An antibody Fv against a helix-turn-helix protein

The target, a helix-turn-helix domain-containing protein from Eubacteriales: METLGRNSRRDSNTVPLWHRYALTITEAAKVFGIGEKQIRHMIQEPGCSYVMYVGRKALIKREPFEEFLKTVVYL

The starting Fv, heavy and light chains: VH: QVQLQQWGAGLLKPSETLSLTCGVYGESVSDSDWSWVRQPPGKRLEWIGEIYDSGATDYHPSLKSRVTISLDMSKNQFSLNLTSVTAADTAVYFCARVELKKAYALDPWGQGTLVTVSS VL: DIQMTQSPSFVSASVGDRVTITCRASQGVKHMLAWYQQKPGKAPKLVIYAASKLQSGVPSRFSGSGSGTEFTLTISSLQPEDFATYYCQHSYDTPSFGQGTKLEIK

Structure prediction before any mutation:
Amino acid sequence: METLGRNSRRDSNTVPLWHRYALTITEAAKVFGIGEKQIRHMIQEPGCSYVMYVGRKALIKREPFEEFLKTVVYL
Amino acid sequence: QVQLQQWGAGLLKPSETLSLTCGVYGESVSDSDWSWVRQPPGKRLEWIGEIYDSGATDYHPSLKSRVTISLDMSKNQFSLNLTSVTAADTAVYFCARVELKKAYALDPWGQGTLVTVSS
Amino acid sequence: DIQMTQSPSFVSASVGDRVTITCRASQGVKHMLAWYQQKPGKAPKLVIYAASKLQSGVPSRFSGSGSGTEFTLTISSLQPEDFATYYCQHSYDTPSFGQGTKLEIK
Repeated sequence: METLGRNSRRDSNTVPLWHRYALTITEAAKVFGIGEKQIRHMIQEPGCSYVMYVGRKALIKREPFEEFLKTVVYL
Repeated sequence: QVQLQQWGAGLLKPSETLSLTCGVYGESVSDSDWSWVRQPPGKRLEWIGEIYDSGATDYHPSLKSRVTISLDMSKNQFSLNLTSVTAADTAVYFCARVELKKAYALDPWGQGTLVTVSS
Repeated sequence: DIQMTQSPSFVSASVGDRVTITCRASQGVKHMLAWYQQKPGKAPKLVIYAASKLQSGVPSRFSGSGSGTEFTLTISSLQPEDFATYYCQHSYDTPSFGQGTKLEIK
């Protein structure tokens, strides 16, 4: 068992997460404070405006997700 | 195109740990989510749990205290450990790929491994 | 916990027949419903996903419909290779499978 450390992402040449257009589910969980399992469930809603797929990977489009969250009271 | 092949011991005594491995061929284990499902003889399929590409897991509540699913990136494999087995754990165990964009449908499946727990 | 109930449990049918299998969920699962075909000694094979979408490589005689709590799998003209057990599965929360419908030759 090996931990990658608390800051295992590459930092020096990357765009800050809050500036990216698209986030992995794990990254979106960090940025928005919503559990990864919850996000994985949310993207299954028909007509989800904030998910996109690159191959088999799901990505969260930041701005549509922010717009969705502005109208949500309960998740 | 993607193929799953599974292996592990098929005969256990009560209280032992079930350990199965699923090898992934034709794609990286980091490219998808993965699941284990079991089928007791003559009964319906039972979902055990799944592991996401991030390493996070989700387990059936009835098994959560005994189950661990893990990824091995270097060998391109994922595995199932189920501790403290009893006769009720006798089943054919399958690994499968989770298709997130197909509403979590499972495709493809491994060939299955019969695990028998003696009484 | 969402329970899945299939009906009928057994179907006896002839080649060329039209067969419909029903799956009912105890709570709404939206479109998150898959159908699998399983032959003896083999792993299940995906037939329908998202309630109504045909999996690649599956013949067009298979179709699925429904949403929420009631779903159907239809085989429009049975072929010899279709005799198997069929399972529905929801993935709305903790996934669970129906008890299966065994389709046998008459």

The site comprises target I25, T26, E36, K37, R40, H41 and Q44 in helices, Y53, K57 and A58 in strands, and E45, P46, G55 and R56 in loops. Numbering is sequential along each chain; binder residues are marked heavy or light, and unmarked residues are the target's. All structures and binding effects are predictions, and experiments might disagree. The starting Fv has no reliable pose.

1. Introduced into this binder, heavy A103->G/light Y92->D is a predicted improvement for binding. A pose emerges in which the backbone of heavy G103 (CDR-H3) hydrogen-bonds to Q44, and light D92 (CDR-L3) to H41. Smaller residues may let both loops approach this helix, though neither mutation is tested alone. Both are carried forward.

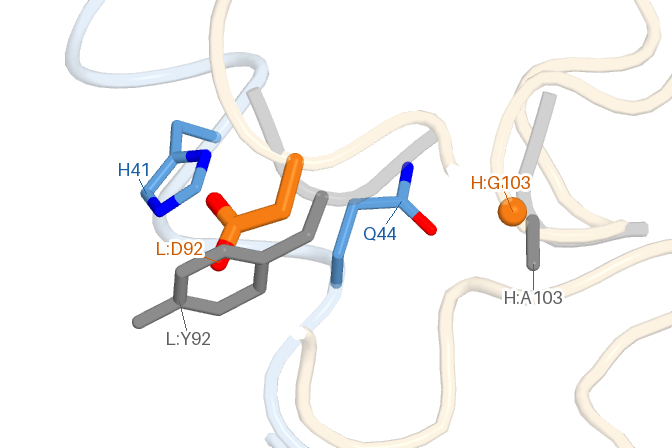
Heavy A103->G/light Y92->D beside H41 and Q44, with old side chains gray, new ones orange and target residues blue. Throughout, dashed lines are the polar contacts of just the one model drawn; the text counts only contacts that most of the models share.

2. For the heavy G103->F/light K30->N variant, the computed result is a large loss relative to the running best. No dependable pose remains. Light K30 (CDR-L1) had a hydrogen bond to H41 and a salt bridge to E45, which neutral asparagine cannot fully replace. Phenylalanine may also crowd the backbone contact with Q44.

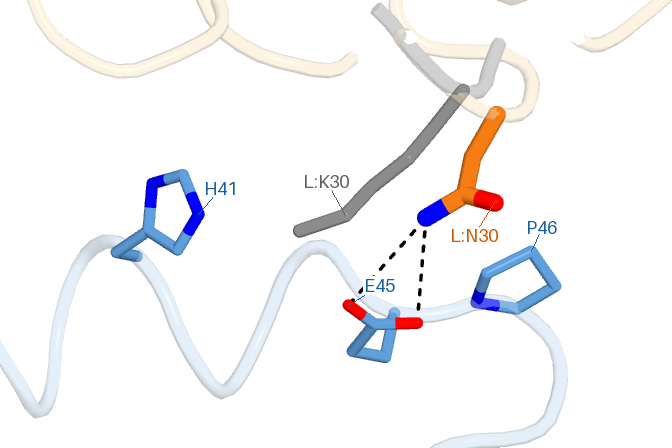
Light K30->N with H41, E45 and P46.

3. Heavy Y52->D/R97->W is expected to lower affinity sharply. The pose becomes uncertain. Heavy Y52 (CDR-H2) lay against R40, and heavy R97 (CDR-H3) against R56 despite their like charges. Losing the ring or accommodating a bulky tryptophan could each be responsible.

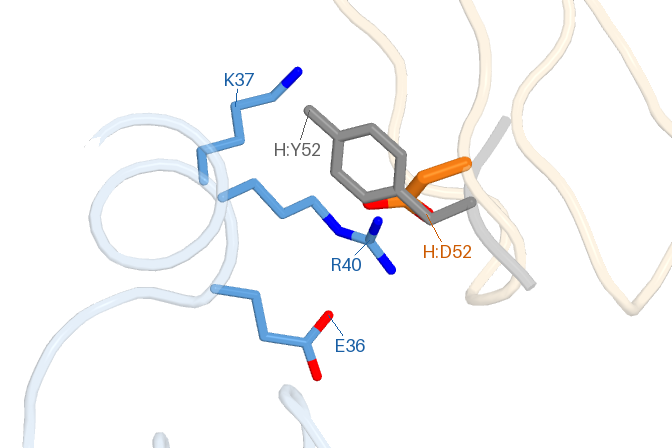
Heavy Y52->D with E36, K37 and R40.

4. On its own, heavy R97->E is a neutral change for predicted binding. Repulsion from R56 becomes a salt bridge, and the heavy D107 backbone gains a hydrogen bond to R56. However, heavy E27 loses its own bridge to that arginine, so the gains may be offset. Heavy R97 stays.

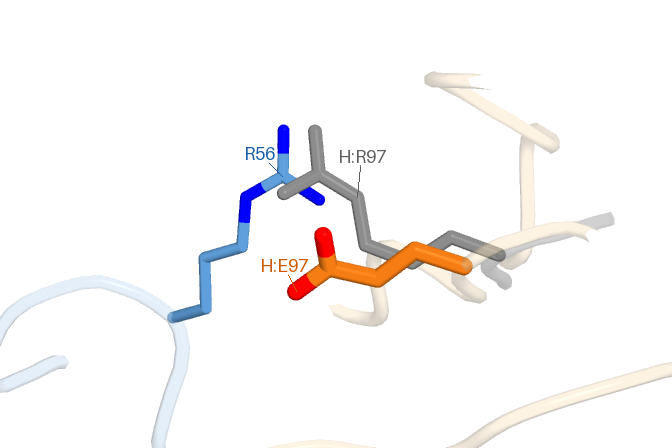
Heavy R97->E beside R56.

5. The light K30->R variant shows a modelled gain over the running best. Arginine retains the E45 salt bridge and H41 hydrogen bond, adds a bond to the H41 backbone, and rests against H41 and Q44. Its broad guanidinium group, rich in donors, apparently outweighs the loss of the heavy G103 bond to Q44. The mutation is kept.

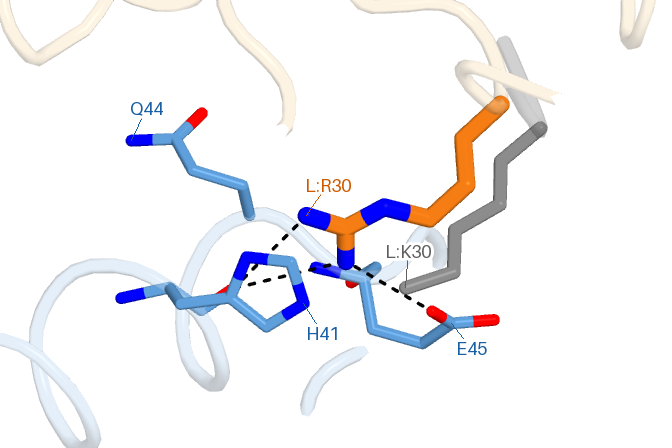
Light K30->R with H41, Q44 and E45.

6. Heavy Y52->D/D53->N is expected to weaken binding greatly. The binder has no clear placement. The tyrosine had covered E36 and R40, while heavy D53, although near the like-charged E36, formed salt bridges with R40 and K57. The pair removes both a packing surface and a complementary charge.

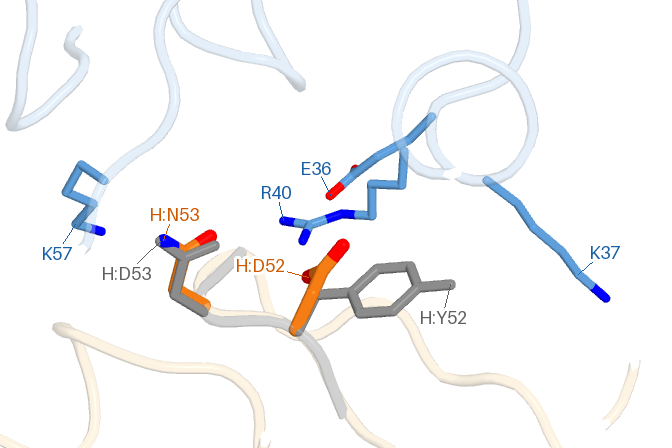
Heavy Y52->D/D53->N laid onto the earlier pose, with E36, K37, R40 and K57.

7. Heavy G103->S is a predicted setback for binding. Glycine only grazes Q44 in the running best, whereas serine hydrogen-bonds to it, so the contacts do not explain the loss. The loop may need glycine's flexibility or small size, a reading consistent with the alanine and phenylalanine designs.

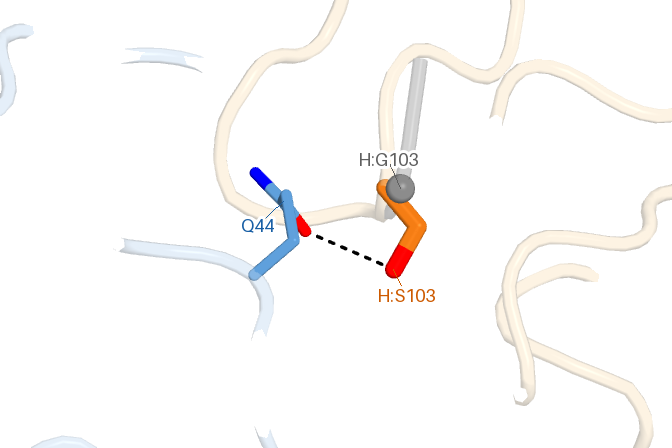
Heavy G103->S beside Q44.

8. With heavy D33->Y/Y52->E, computed binding falls far below the running best. No credible pose is found. Heavy D33 (CDR-H1) gives up its salt bridge with R40, and an acid replaces the ring that lay on E36 and R40. Every acidic replacement at heavy 52 has fared badly, but always alongside another mutation.

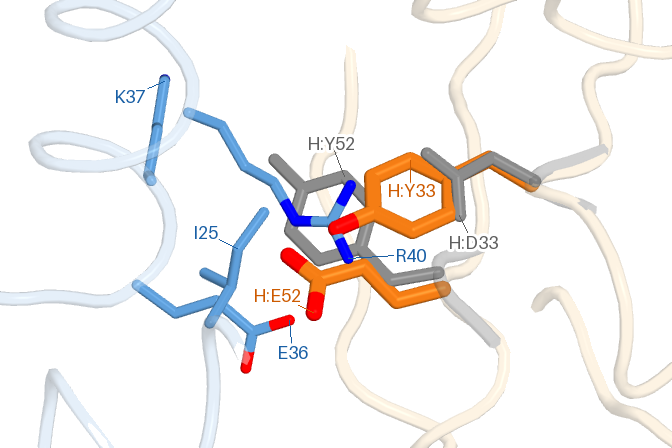
Heavy D33->Y/Y52->E laid onto the earlier pose, with I25, E36, K37 and R40.

9. Heavy S54->D is expected to lower affinity. The CDR-H2 serine hydrogen-bonded to E36; aspartate instead brings a like charge near it, while bonding to T26 and pairing with R40. Heavy D33 and D53 both lose their R40 bridges, and the heavy S30 backbone releases K57. The extra acid seems to disrupt an established network, despite new CDR-H3 contacts.

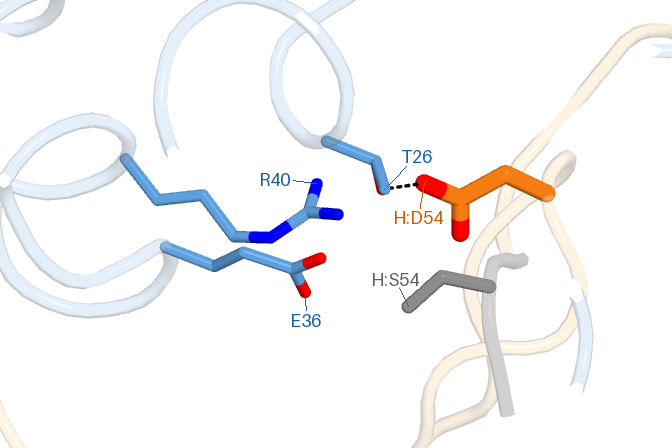
Heavy S54->D with T26, E36 and R40.

10. Heavy E27->D/A56->V is a predicted improvement. In CDR-H1, the shorter acid trades a salt bridge with R56 for a marginal contact, and in CDR-H2, valine skims E36 just as alanine did. Neither contact explains the gain, which may be indirect: heavy Y52 now lies against K37 as well, and heavy Y104 against R40. Both mutations are retained.

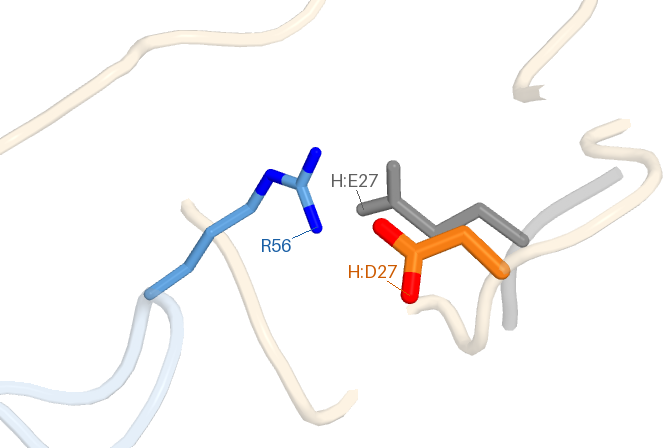
Heavy E27->D beside R56.

11. For light M32->K/D92->Y, the modelled result is a large loss relative to the running best. The pose is no longer well defined. Light M32 (CDR-L1) had rested on Q44, and light D92 had a backbone hydrogen bond with H41. Lysine may put a charge where nonpolar packing is preferred, and tyrosine restores the bulk of the starting design; their effects cannot be separated.

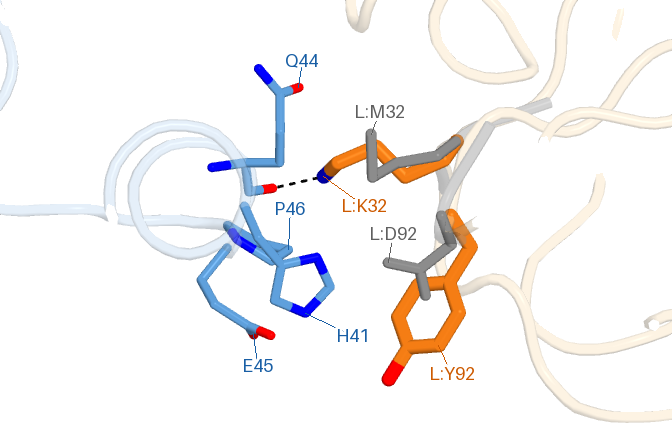
Light M32->K/D92->Y with H41, Q44, E45 and P46.

12. Heavy D58->N is expected to leave affinity about intact. This CDR-H2 position loses its salt bridge with K37 but still lies against the lysine, suggesting that the charge pair adds little. The running best keeps aspartate.

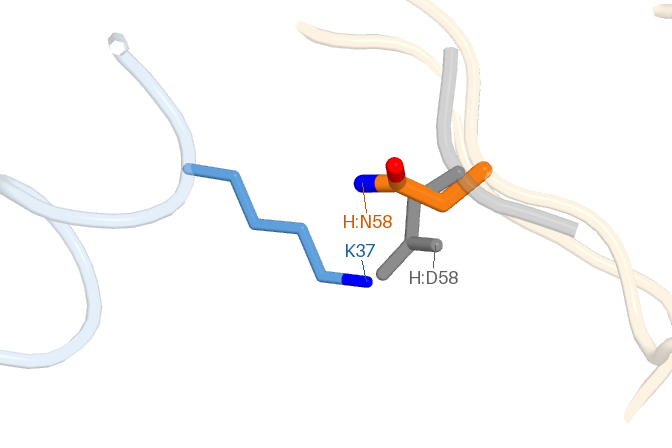
Heavy D58->N beside K37.

13. Heavy Y104->Q in CDR-H3 improves predicted binding. Tyrosine pressed against R40 and Q44, which glutamine merely brushes. Meanwhile heavy L100 settles on R40, heavy S54 meets T26, and light D93 forms a salt bridge with K37. Removing the ring plausibly lets the neighbouring loops fit more closely. This variant becomes the running best.

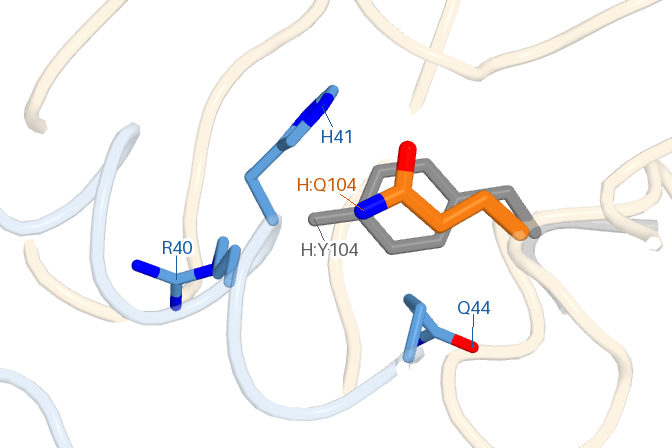
Heavy Y104->Q with R40, H41 and Q44.

14. The heavy Y52->F variant shows computed parity with the running best. Phenylalanine covers E36, K37 and R40 as tyrosine does, although the light D93 bridge to K37 disappears. The ring, which can lie along the aliphatic stems of these charged residues, appears to matter more than the hydroxyl. Tyrosine stays.

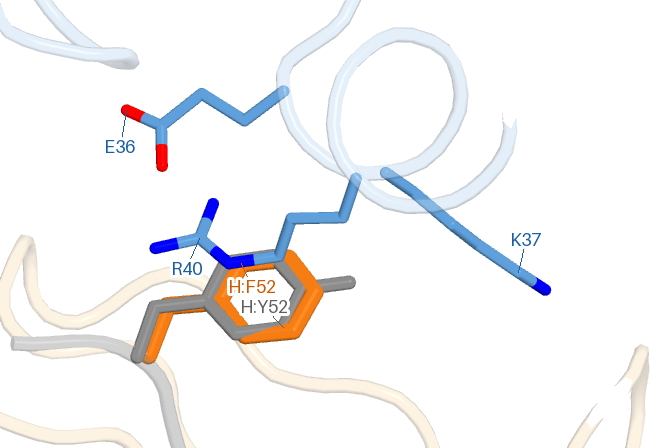
Heavy Y52->F with E36, K37 and R40.

15. Heavy S54->T/Q104->T is expected to reduce affinity. Heavy T54 keeps the E36 hydrogen bond but loses contact with T26, while heavy T104 leans on Q44. Heavy L100 leaves R40, and light D93 releases K37. Either branched side chain might disturb the fit, and the pair is not adopted.

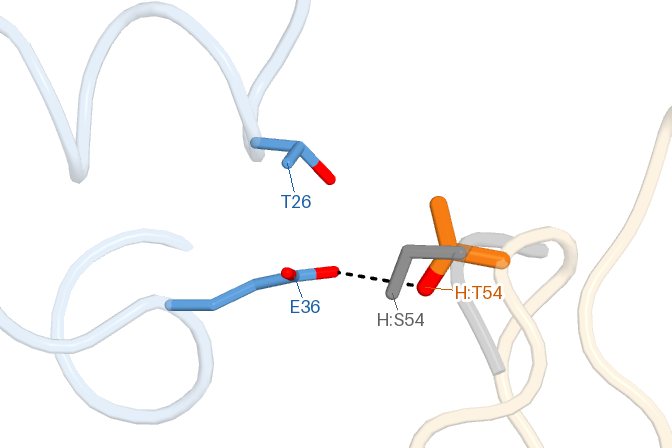
Heavy S54->T with T26 and E36.

The best design overall is variant 13, carrying heavy E27->D/A56->V/A103->G/Y104->Q and light K30->R/Y92->D. It has a confidently modelled interface and is predicted to bind far better than the start.

Its sequence: VH: QVQLQQWGAGLLKPSETLSLTCGVYGDSVSDSDWSWVRQPPGKRLEWIGEIYDSGVTDYHPSLKSRVTISLDMSKNQFSLNLTSVTAADTAVYFCARVELKKGQALDPWGQGTLVTVSS VL: DIQMTQSPSFVSASVGDRVTITCRASQGVRHMLAWYQQKPGKAPKLVIYAASKLQSGVPSRFSGSGSGTEFTLTISSLQPEDFATYYCQHSDDTPSFGQGTKLEIK

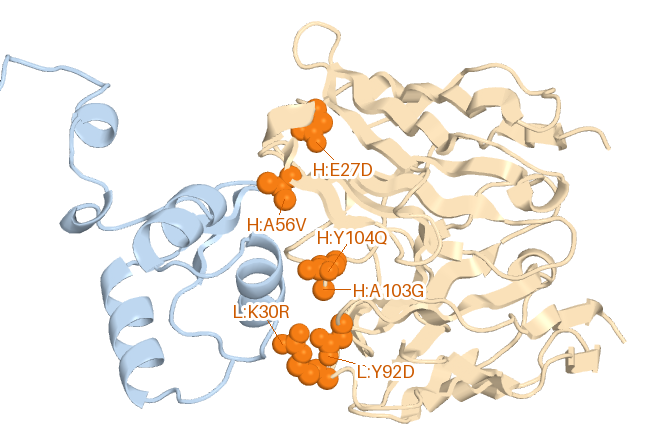
The final complex, with the target pale blue, the binder pale orange and side chains that differ from the start as orange spheres.

The predictions favor a binder that meets the target's basic residues with acids: heavy D33 and D53 at R40, heavy D53 also at K57, light D93 at K37, and heavy D27 at R56, a salt bridge in the final model. They favor an aromatic ring at heavy 52 across E36, K37 and R40, with a small neutral donor, serine, at heavy 54. Around H41, Q44 and E45, the preferred set is light R30, M32 and D92. In CDR-H3, heavy L100 contacts R40 and Q44 and heavy K101 reaches Y53 and G55, while glycine suits heavy 103 and glutamine heavy 104.

Charge matters less at heavy 58 and 97. The predictions disfavor an acid at heavy 54 beside E36, a side chain at heavy 103 and, on the evidence of paired mutations only, an acid at heavy 52 or tyrosine at light 92. A new salt bridge or hydrogen bond is best judged together with what it displaces.